Client: The target is a VapC family toxin of a type II toxin-antitoxin system, from Terriglobia.

Target sequence: MRTQVERWLDQAKELYFSVISLGEILNGITVLPVSRRWDGLQEWLDEILRPWFADRILPVTAPIAERWGVLSGECRLIGKQVKVADGLIVATALHHKLAIVTRNVKDFVGLGAVVVNPWDTP

Starting minibinder: QEEEEEEERRVLFGSIEDLLEIHRPVARRLEEAARELSEEELEELEERLSRRYKGSILGFLAPAQIKVLRRRRREGEEEGEEEEEEEEQ

Consultant: All the structures and binding changes we discuss are computed, not measured.

Client: What does arginine in place of the binder's Leu20 do to binding?

Consultant: Nothing notable is predicted, so the starting design remains the baseline. Arginine lies against the target's Leu41 and Trp44 just as leucine does, its long carbon stem probably supplying similar packing.

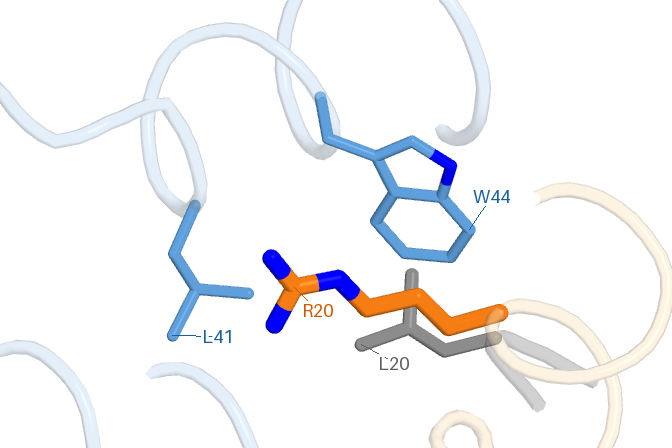
Arginine replacing Leu20 near Leu41 and Trp44, with the old side chain gray, the new one orange and target residues blue. Dashes in these pictures mark polar contacts in a single prediction; the discussion ignores those that don't recur across predictions.

Client: What's the likely effect of alanine in place of Leu19, in the binder's first helix?

Consultant: Likely no real change, and the baseline stays. Leucine rests against the target's Phe17, Trp44 and Phe53, while alanine only grazes that aromatic patch. New contacts elsewhere, such as the binder's Leu61 with the target's Trp52, may compensate.

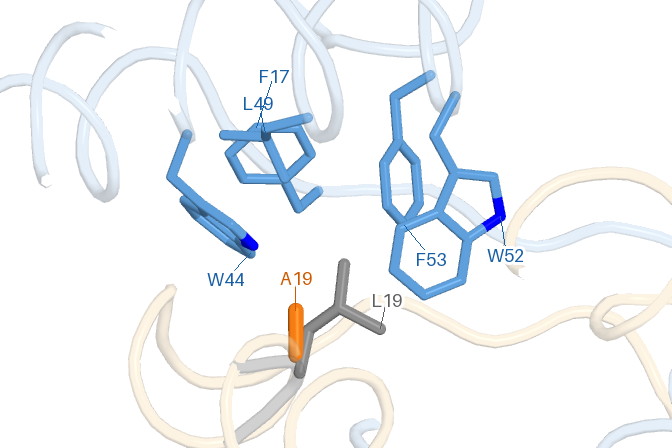
Alanine replacing Leu19, with the target's Phe17, Trp44, Trp52 and Phe53.

Client: By your best estimate, do tryptophan in place of Arg10 and valine in place of Glu17 strengthen, weaken or preserve binding?

Consultant: They weaken it, by this estimate, and are dropped. Arg10, on the binder's strand, forms a salt bridge with the target's Glu14 and hydrogen bonds to the backbone of His96 and Lys97, a pattern tryptophan cannot reproduce. The binder's Glu17 touches the target's Ile25. With no reliable pose for the variant, blaming position 10 is an inference.

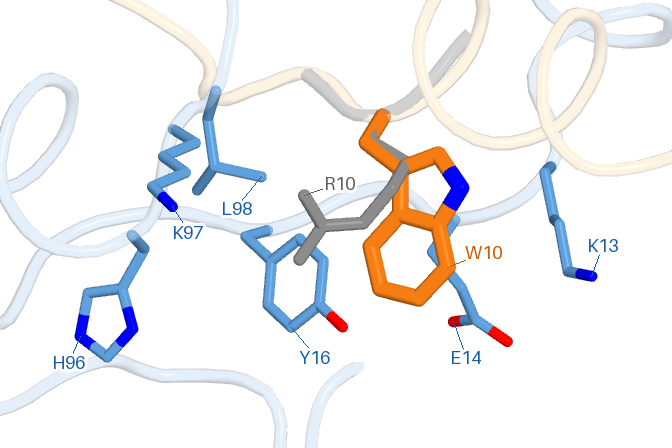
Tryptophan replacing Arg10, with the target's Glu14, His96 and Lys97.

Client: What verdict would you give isoleucine in place of Arg29?

Consultant: Neutral; predicted binding is flat and the baseline stands. This first-helix position loses its salt bridge to the target's Glu6 and gains no lasting contact, so that bridge seems dispensable here.

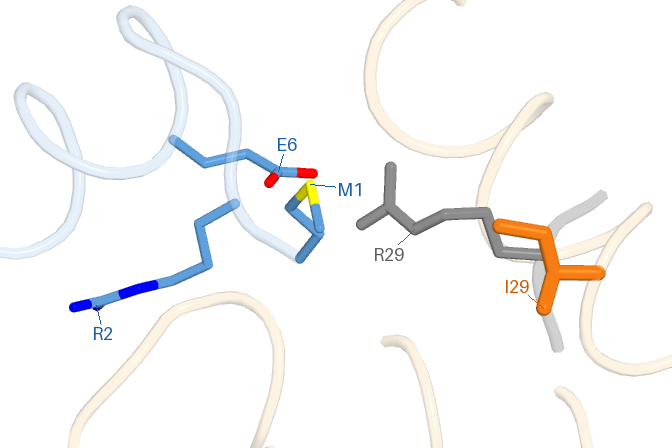
Isoleucine replacing Arg29, with the target's Met1, Arg2 and Glu6.

Client: What happens with lysine in place of Glu7, arginine in place of Glu17, phenylalanine in place of Leu20 and glycine in place of Tyr53?

Consultant: Modelled binding holds steady, and none is kept. Phenylalanine preserves the contacts with the target's Leu41 and Trp44, while arginine only brushes its Ile25. The binder's positions 7 and 53 have little or no contact either way, which may explain their tolerance.

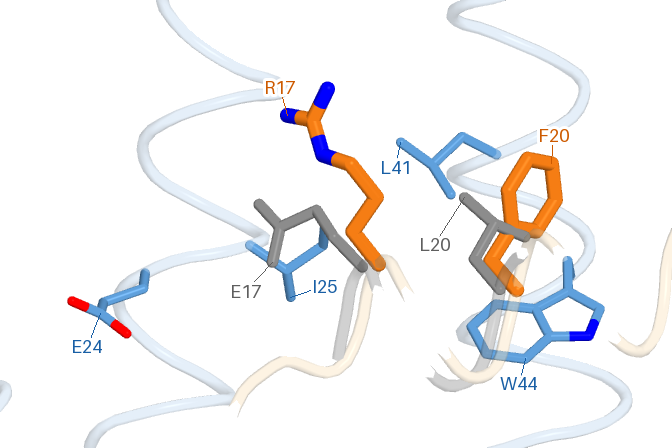
Phenylalanine replacing Leu20 and arginine replacing Glu17, with the target's Ile25, Leu41 and Trp44.

Client: What's the likely effect of glutamine in place of His23?

Consultant: Likely very little, leaving the baseline unchanged. Glutamine still leans on the target's Trp44 but lacks histidine's hydrogen bond to it. A new salt bridge from the binder's Glu21 to the target's Arg103 may offset that.

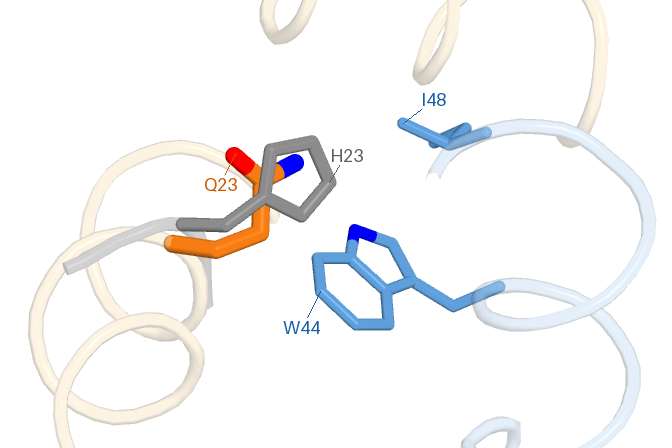
Glutamine replacing His23, with the target's Trp44 and Ile48.

Client: Would you estimate that asparagine in place of Arg71 strengthens, weakens or preserves binding?

Consultant: Preserves it, by this estimate, so the baseline holds. Arginine reaches from the binder's third helix to the target's Glu43 and Glu47, and the shorter, neutral asparagine loses both salt bridges. Such pairs often add little when water competes for the charges.

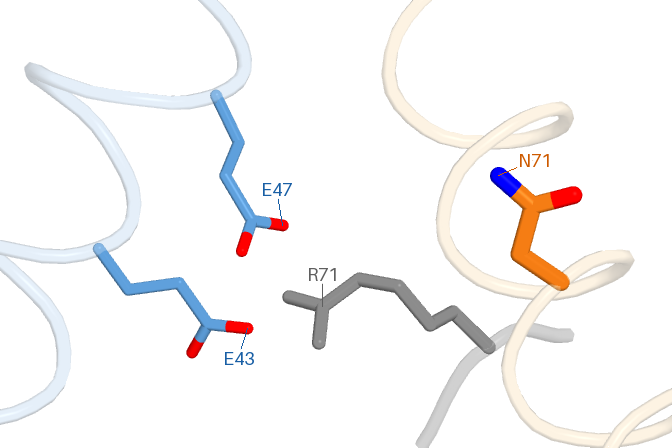
Asparagine replacing Arg71, with the target's Glu43 and Glu47.

Client: What's your verdict on tyrosine in place of Arg9 with tryptophan in place of Ile22?

Consultant: Strongly unfavourable; predicted binding falls sharply, and both are discarded. Arg9, just before the binder's strand, makes backbone hydrogen bonds with the target's Lys13 and Glu14. Ile22 nestles among the target's Val5, Leu9 and Trp119. Either bulky ring might disrupt the fit, but no dependable pose emerges to show which.

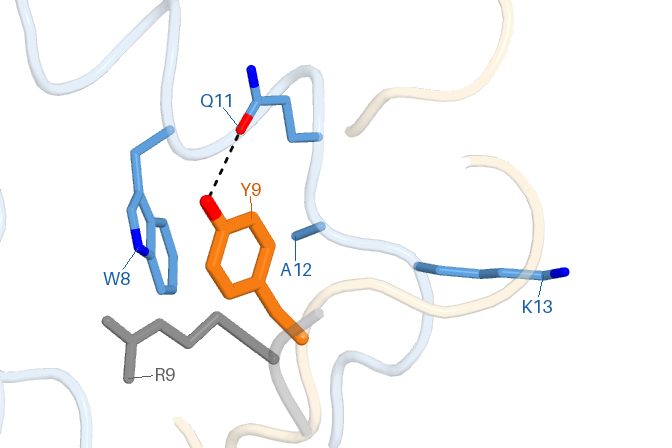
Tyrosine replacing Arg9, with the target's Trp8, Gln11, Ala12 and Lys13.

Client: What do histidine in place of Tyr53 and tyrosine in place of Leu58 do to binding?

Consultant: They are predicted to strengthen it, and this becomes the baseline. Both old side chains touch the target's Arg2, Tyr53 only faintly, and neither new one holds a steady contact. The binder's Leu61 gains the target's Trp52 while other contacts vanish, so the contacts don't readily explain the gain.

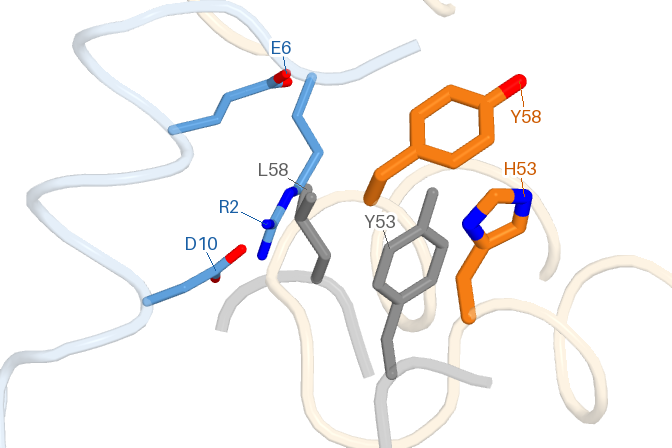
Tyrosine replacing Leu58 and histidine replacing Tyr53, with the target's Arg2, Glu6 and Asp10.

Client: What's the likely effect of methionine in place of Arg10 and valine in place of Phe60?

Consultant: Likely a large loss, so neither carries forward. Methionine still touches the target's Glu14, but the salt bridge and the hydrogen bonds to His96, Lys97 and Ala99 disappear. In the third helix, valine keeps the target's Trp52 but loses Pro51. I suspect the missing polar network, though both could contribute.

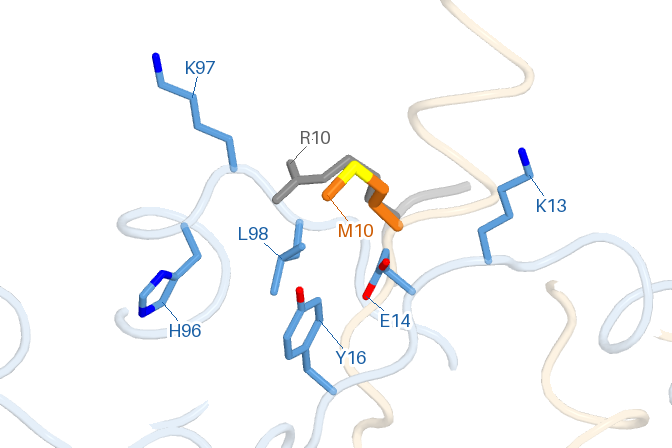
Methionine replacing Arg10, with the target's Glu14, His96, Lys97 and Leu98.

Client: What's your best estimate for phenylalanine in place of Arg10 with leucine in place of Gln65?

Consultant: Much weaker binding, by this estimate, with no trustworthy pose; the baseline stays. The binder's Gln65 merely skims the target's Ile48, so the likelier cause is phenylalanine, which has neither arginine's charge nor its side-chain hydrogen bond donors.

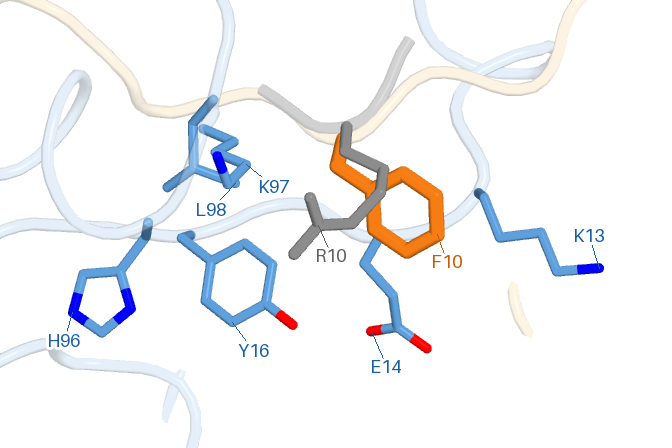
Phenylalanine replacing Arg10, with the target's Glu14, His96 and Lys97.

Client: What verdict would you give leucine in place of Glu4, phenylalanine in place of Leu19, alanine in place of Ile22 and valine in place of Ile57?

Consultant: Favourable; predicted binding goes up, and all four enter the baseline. Leu4 meets the target's Trp8 and Gln11, where glutamate has no stable contact. Phe19 adds the target's Leu15 and Phe17 but gives up Trp52, and Ala22 retains Trp119. Val57 shifts from the target's Leu9, Asp10 and Trp52 to lie along Ala12 through Leu15, with backbone hydrogen bonds to Leu9 and Ala12. Better nonpolar packing may be responsible, but no single replacement can be credited.

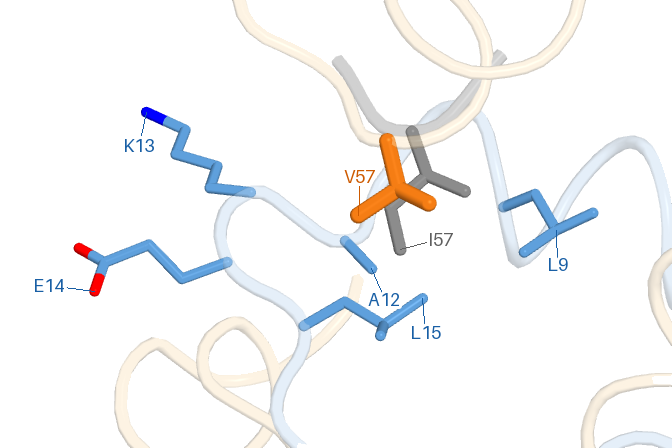
Valine replacing Ile57, with the old binder laid onto the new pose and the target's Leu9 and Ala12 through Leu15.

Client: What happens with leucine in place of Arg10, lysine in place of Phe19, serine in place of Pro25 and lysine in place of Arg71?

Consultant: Predicted binding weakens greatly, no convincing pose forms, and all are dropped. Leucine cannot make Arg10's polar bonds, and lysine would bring charge into the hydrophobic patch around the target's Phe17 and Phe53. Either could suffice. The binder's Pro25 and Arg71 have fewer contacts to lose, touching the target's Glu6 and, faintly, Glu47 respectively.

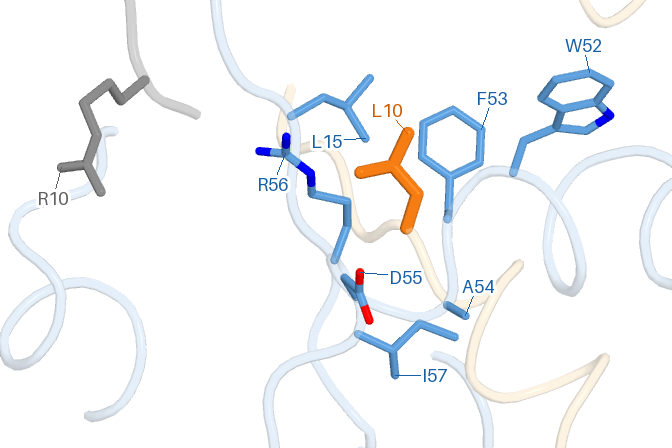
Leucine replacing Arg10, with the variant laid onto the earlier pose and the target's Leu15 and Trp52 through Ile57.

Client: What's the likely effect of isoleucine in place of both Val11 and Val57?

Consultant: Likely a loss, so the valines stay. Both positions keep their partners, including the target's Trp8, Leu15 and Val101 at position 11. The third helix loses contacts with the target's Glu43 and Glu47. Extra bulk may nudge the binder, but the contacts don't settle it.

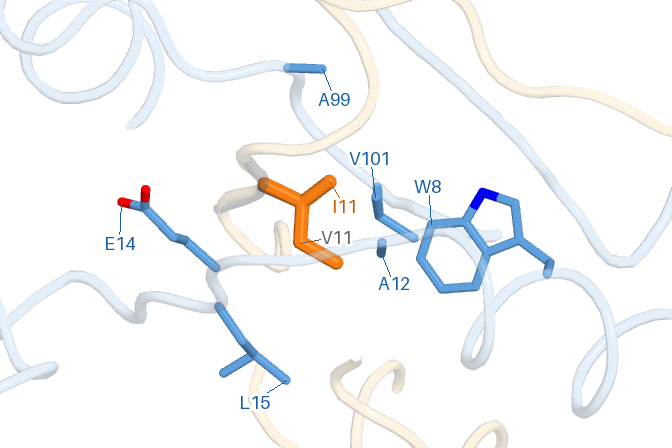
Isoleucine replacing Val11, with the target's Trp8, Leu15 and Val101.

Client: What would you estimate for tyrosine in place of Phe13, isoleucine in place of Gly14, and leucine in place of both Ile16 and Arg29?

Consultant: Far weaker binding, by this estimate, so the baseline stands. Phe13 sits among the target's Trp8, Leu15, Phe17 and Val101, where a hydroxyl may be unwelcome. Gly14 bonds to that valine's backbone, perhaps leaving no room for a side chain. Ile16's packing around the target's Leu22 and Arg29's salt bridge are also at stake. Without a reliable pose, the cause stays uncertain.

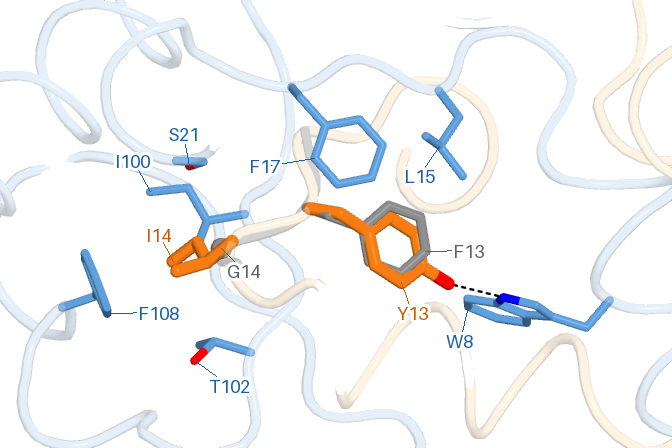
Tyrosine replacing Phe13 and isoleucine replacing Gly14, with the target's Trp8, Leu15, Phe17 and Ile100.

Client: And your verdict on leucine in place of Phe13 with valine in place of Leu61?

Consultant: Very unfavourable; modelled binding drops steeply, and neither is kept. Leu13 no longer reaches the target's Trp8 or Val101. Val61 loses the target's Leu9 and Phe53, only grazing Ile48. Both smaller side chains probably leave hydrophobic space unfilled.

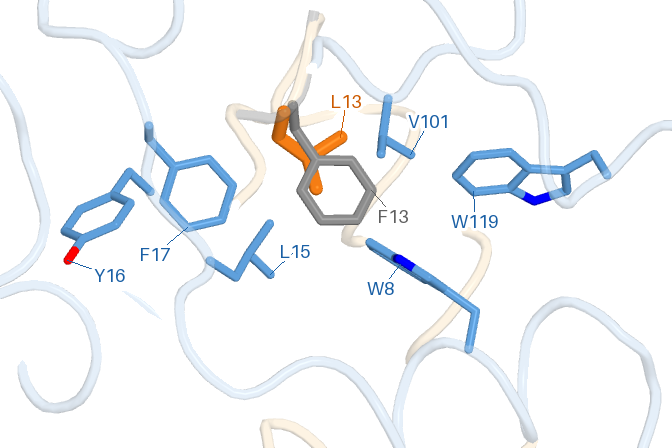
Leucine replacing Phe13, with the target's Trp8, Leu15, Phe17 and Val101.

Client: What do leucine in place of Phe19 and arginine in place of Phe60 do to binding?

Consultant: They are expected to weaken it, so the baseline remains. Leu19 stays well packed, trading the target's Leu15 for Leu49 and Trp52. Arg60 loses phenylalanine's contacts with the target's Trp52 and Phe53 and approaches its Arg56. Lost packing and charge repulsion there seem the likelier cause.

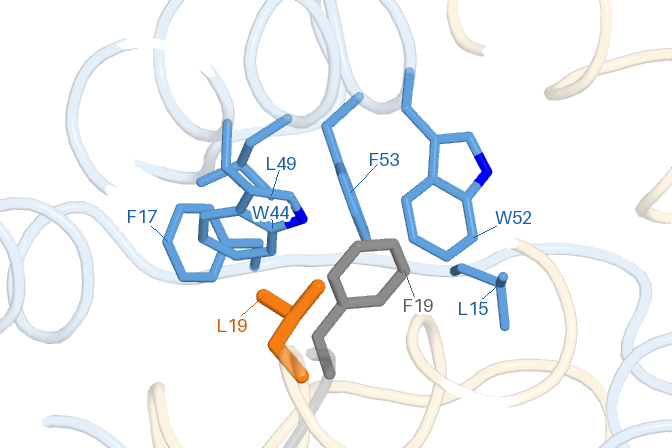
Leucine replacing Phe19, with the target's Leu15, Phe17, Trp44 and Phe53.

Client: What's the likely effect of arginine in place of Leu20 on the present baseline?

Consultant: Likely a gain, and it becomes the baseline. Leucine here touches only the target's Trp44, while arginine also reaches Leu41. The binder's Ile16 and Phe19 gain the target's Leu49, and His23 hydrogen-bonds to Trp44. This replacement is neutral in the first step, so its value seems to depend on the surrounding design.

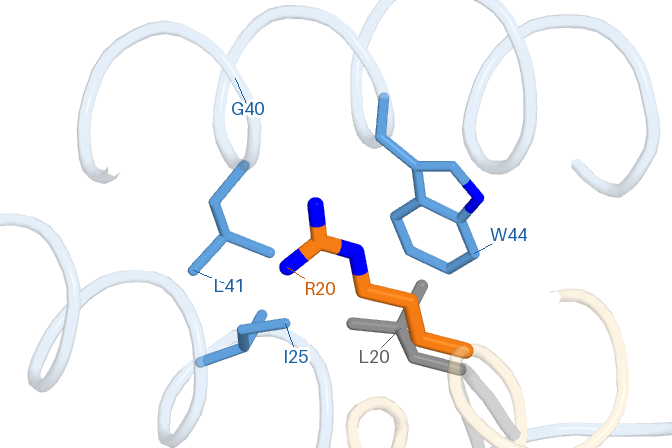
Arginine replacing Leu20, with the target's Ile25, Gly40, Leu41 and Trp44.

Client: Which design is best overall?

Consultant: That last one, with a confidently modelled interface and far stronger predicted binding than the start. It carries Leu4, Phe19, Arg20, Ala22, His53, Val57 and Tyr58.

Final sequence: QEELEEEERRVLFGSIEDFREAHRPVARRLEEAARELSEEELEELEERLSRRHKGSVYGFLAPAQIKVLRRRRREGEEEGEEEEEEEEQ

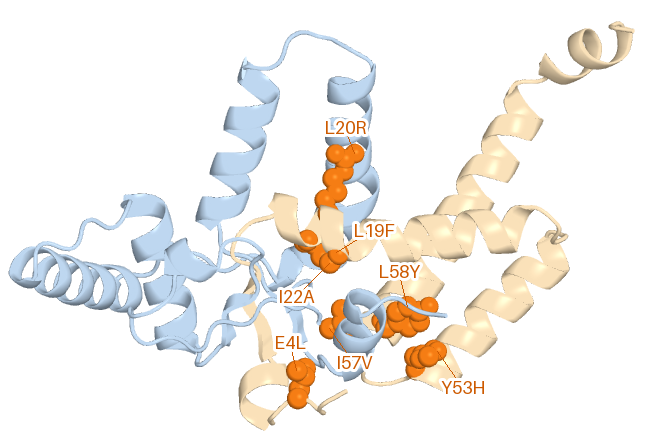
The final complex, with the target pale blue, the binder pale orange and side chains that differ from the start as orange spheres.

Client: So what does this target want from a binder?

Consultant: The predictions favor a strand around binder positions 9 to 14, bonded backbone to backbone with the target's Glu14, Tyr16, Ala99 and Val101. They favor arginine at 10, valine at 11, leucine at 12, phenylalanine at 13 and glycine at 14. Every variant lacking Arg10 fares worse, though each has other replacements too.

Around the strand, they favor nonpolar side chains: Leu4 by the target's Trp8, Val57 along its Ala12 to Leu15, and Ile16, Phe19, Phe60 and Leu61 over the surface that includes its Phe17, Trp44 and Phe53. Position 20 suits a long side chain reaching the target's Leu41, while the salt bridges from 29 and 71 look optional in the starting design.

They argue against removing Arg10's polar bonds, shrinking Phe13 or Leu61, adding bulk at 11, 14, 22 or 57, and putting positive charge at 19 or 60. Those warnings all come from combined replacements, so each remains an inference.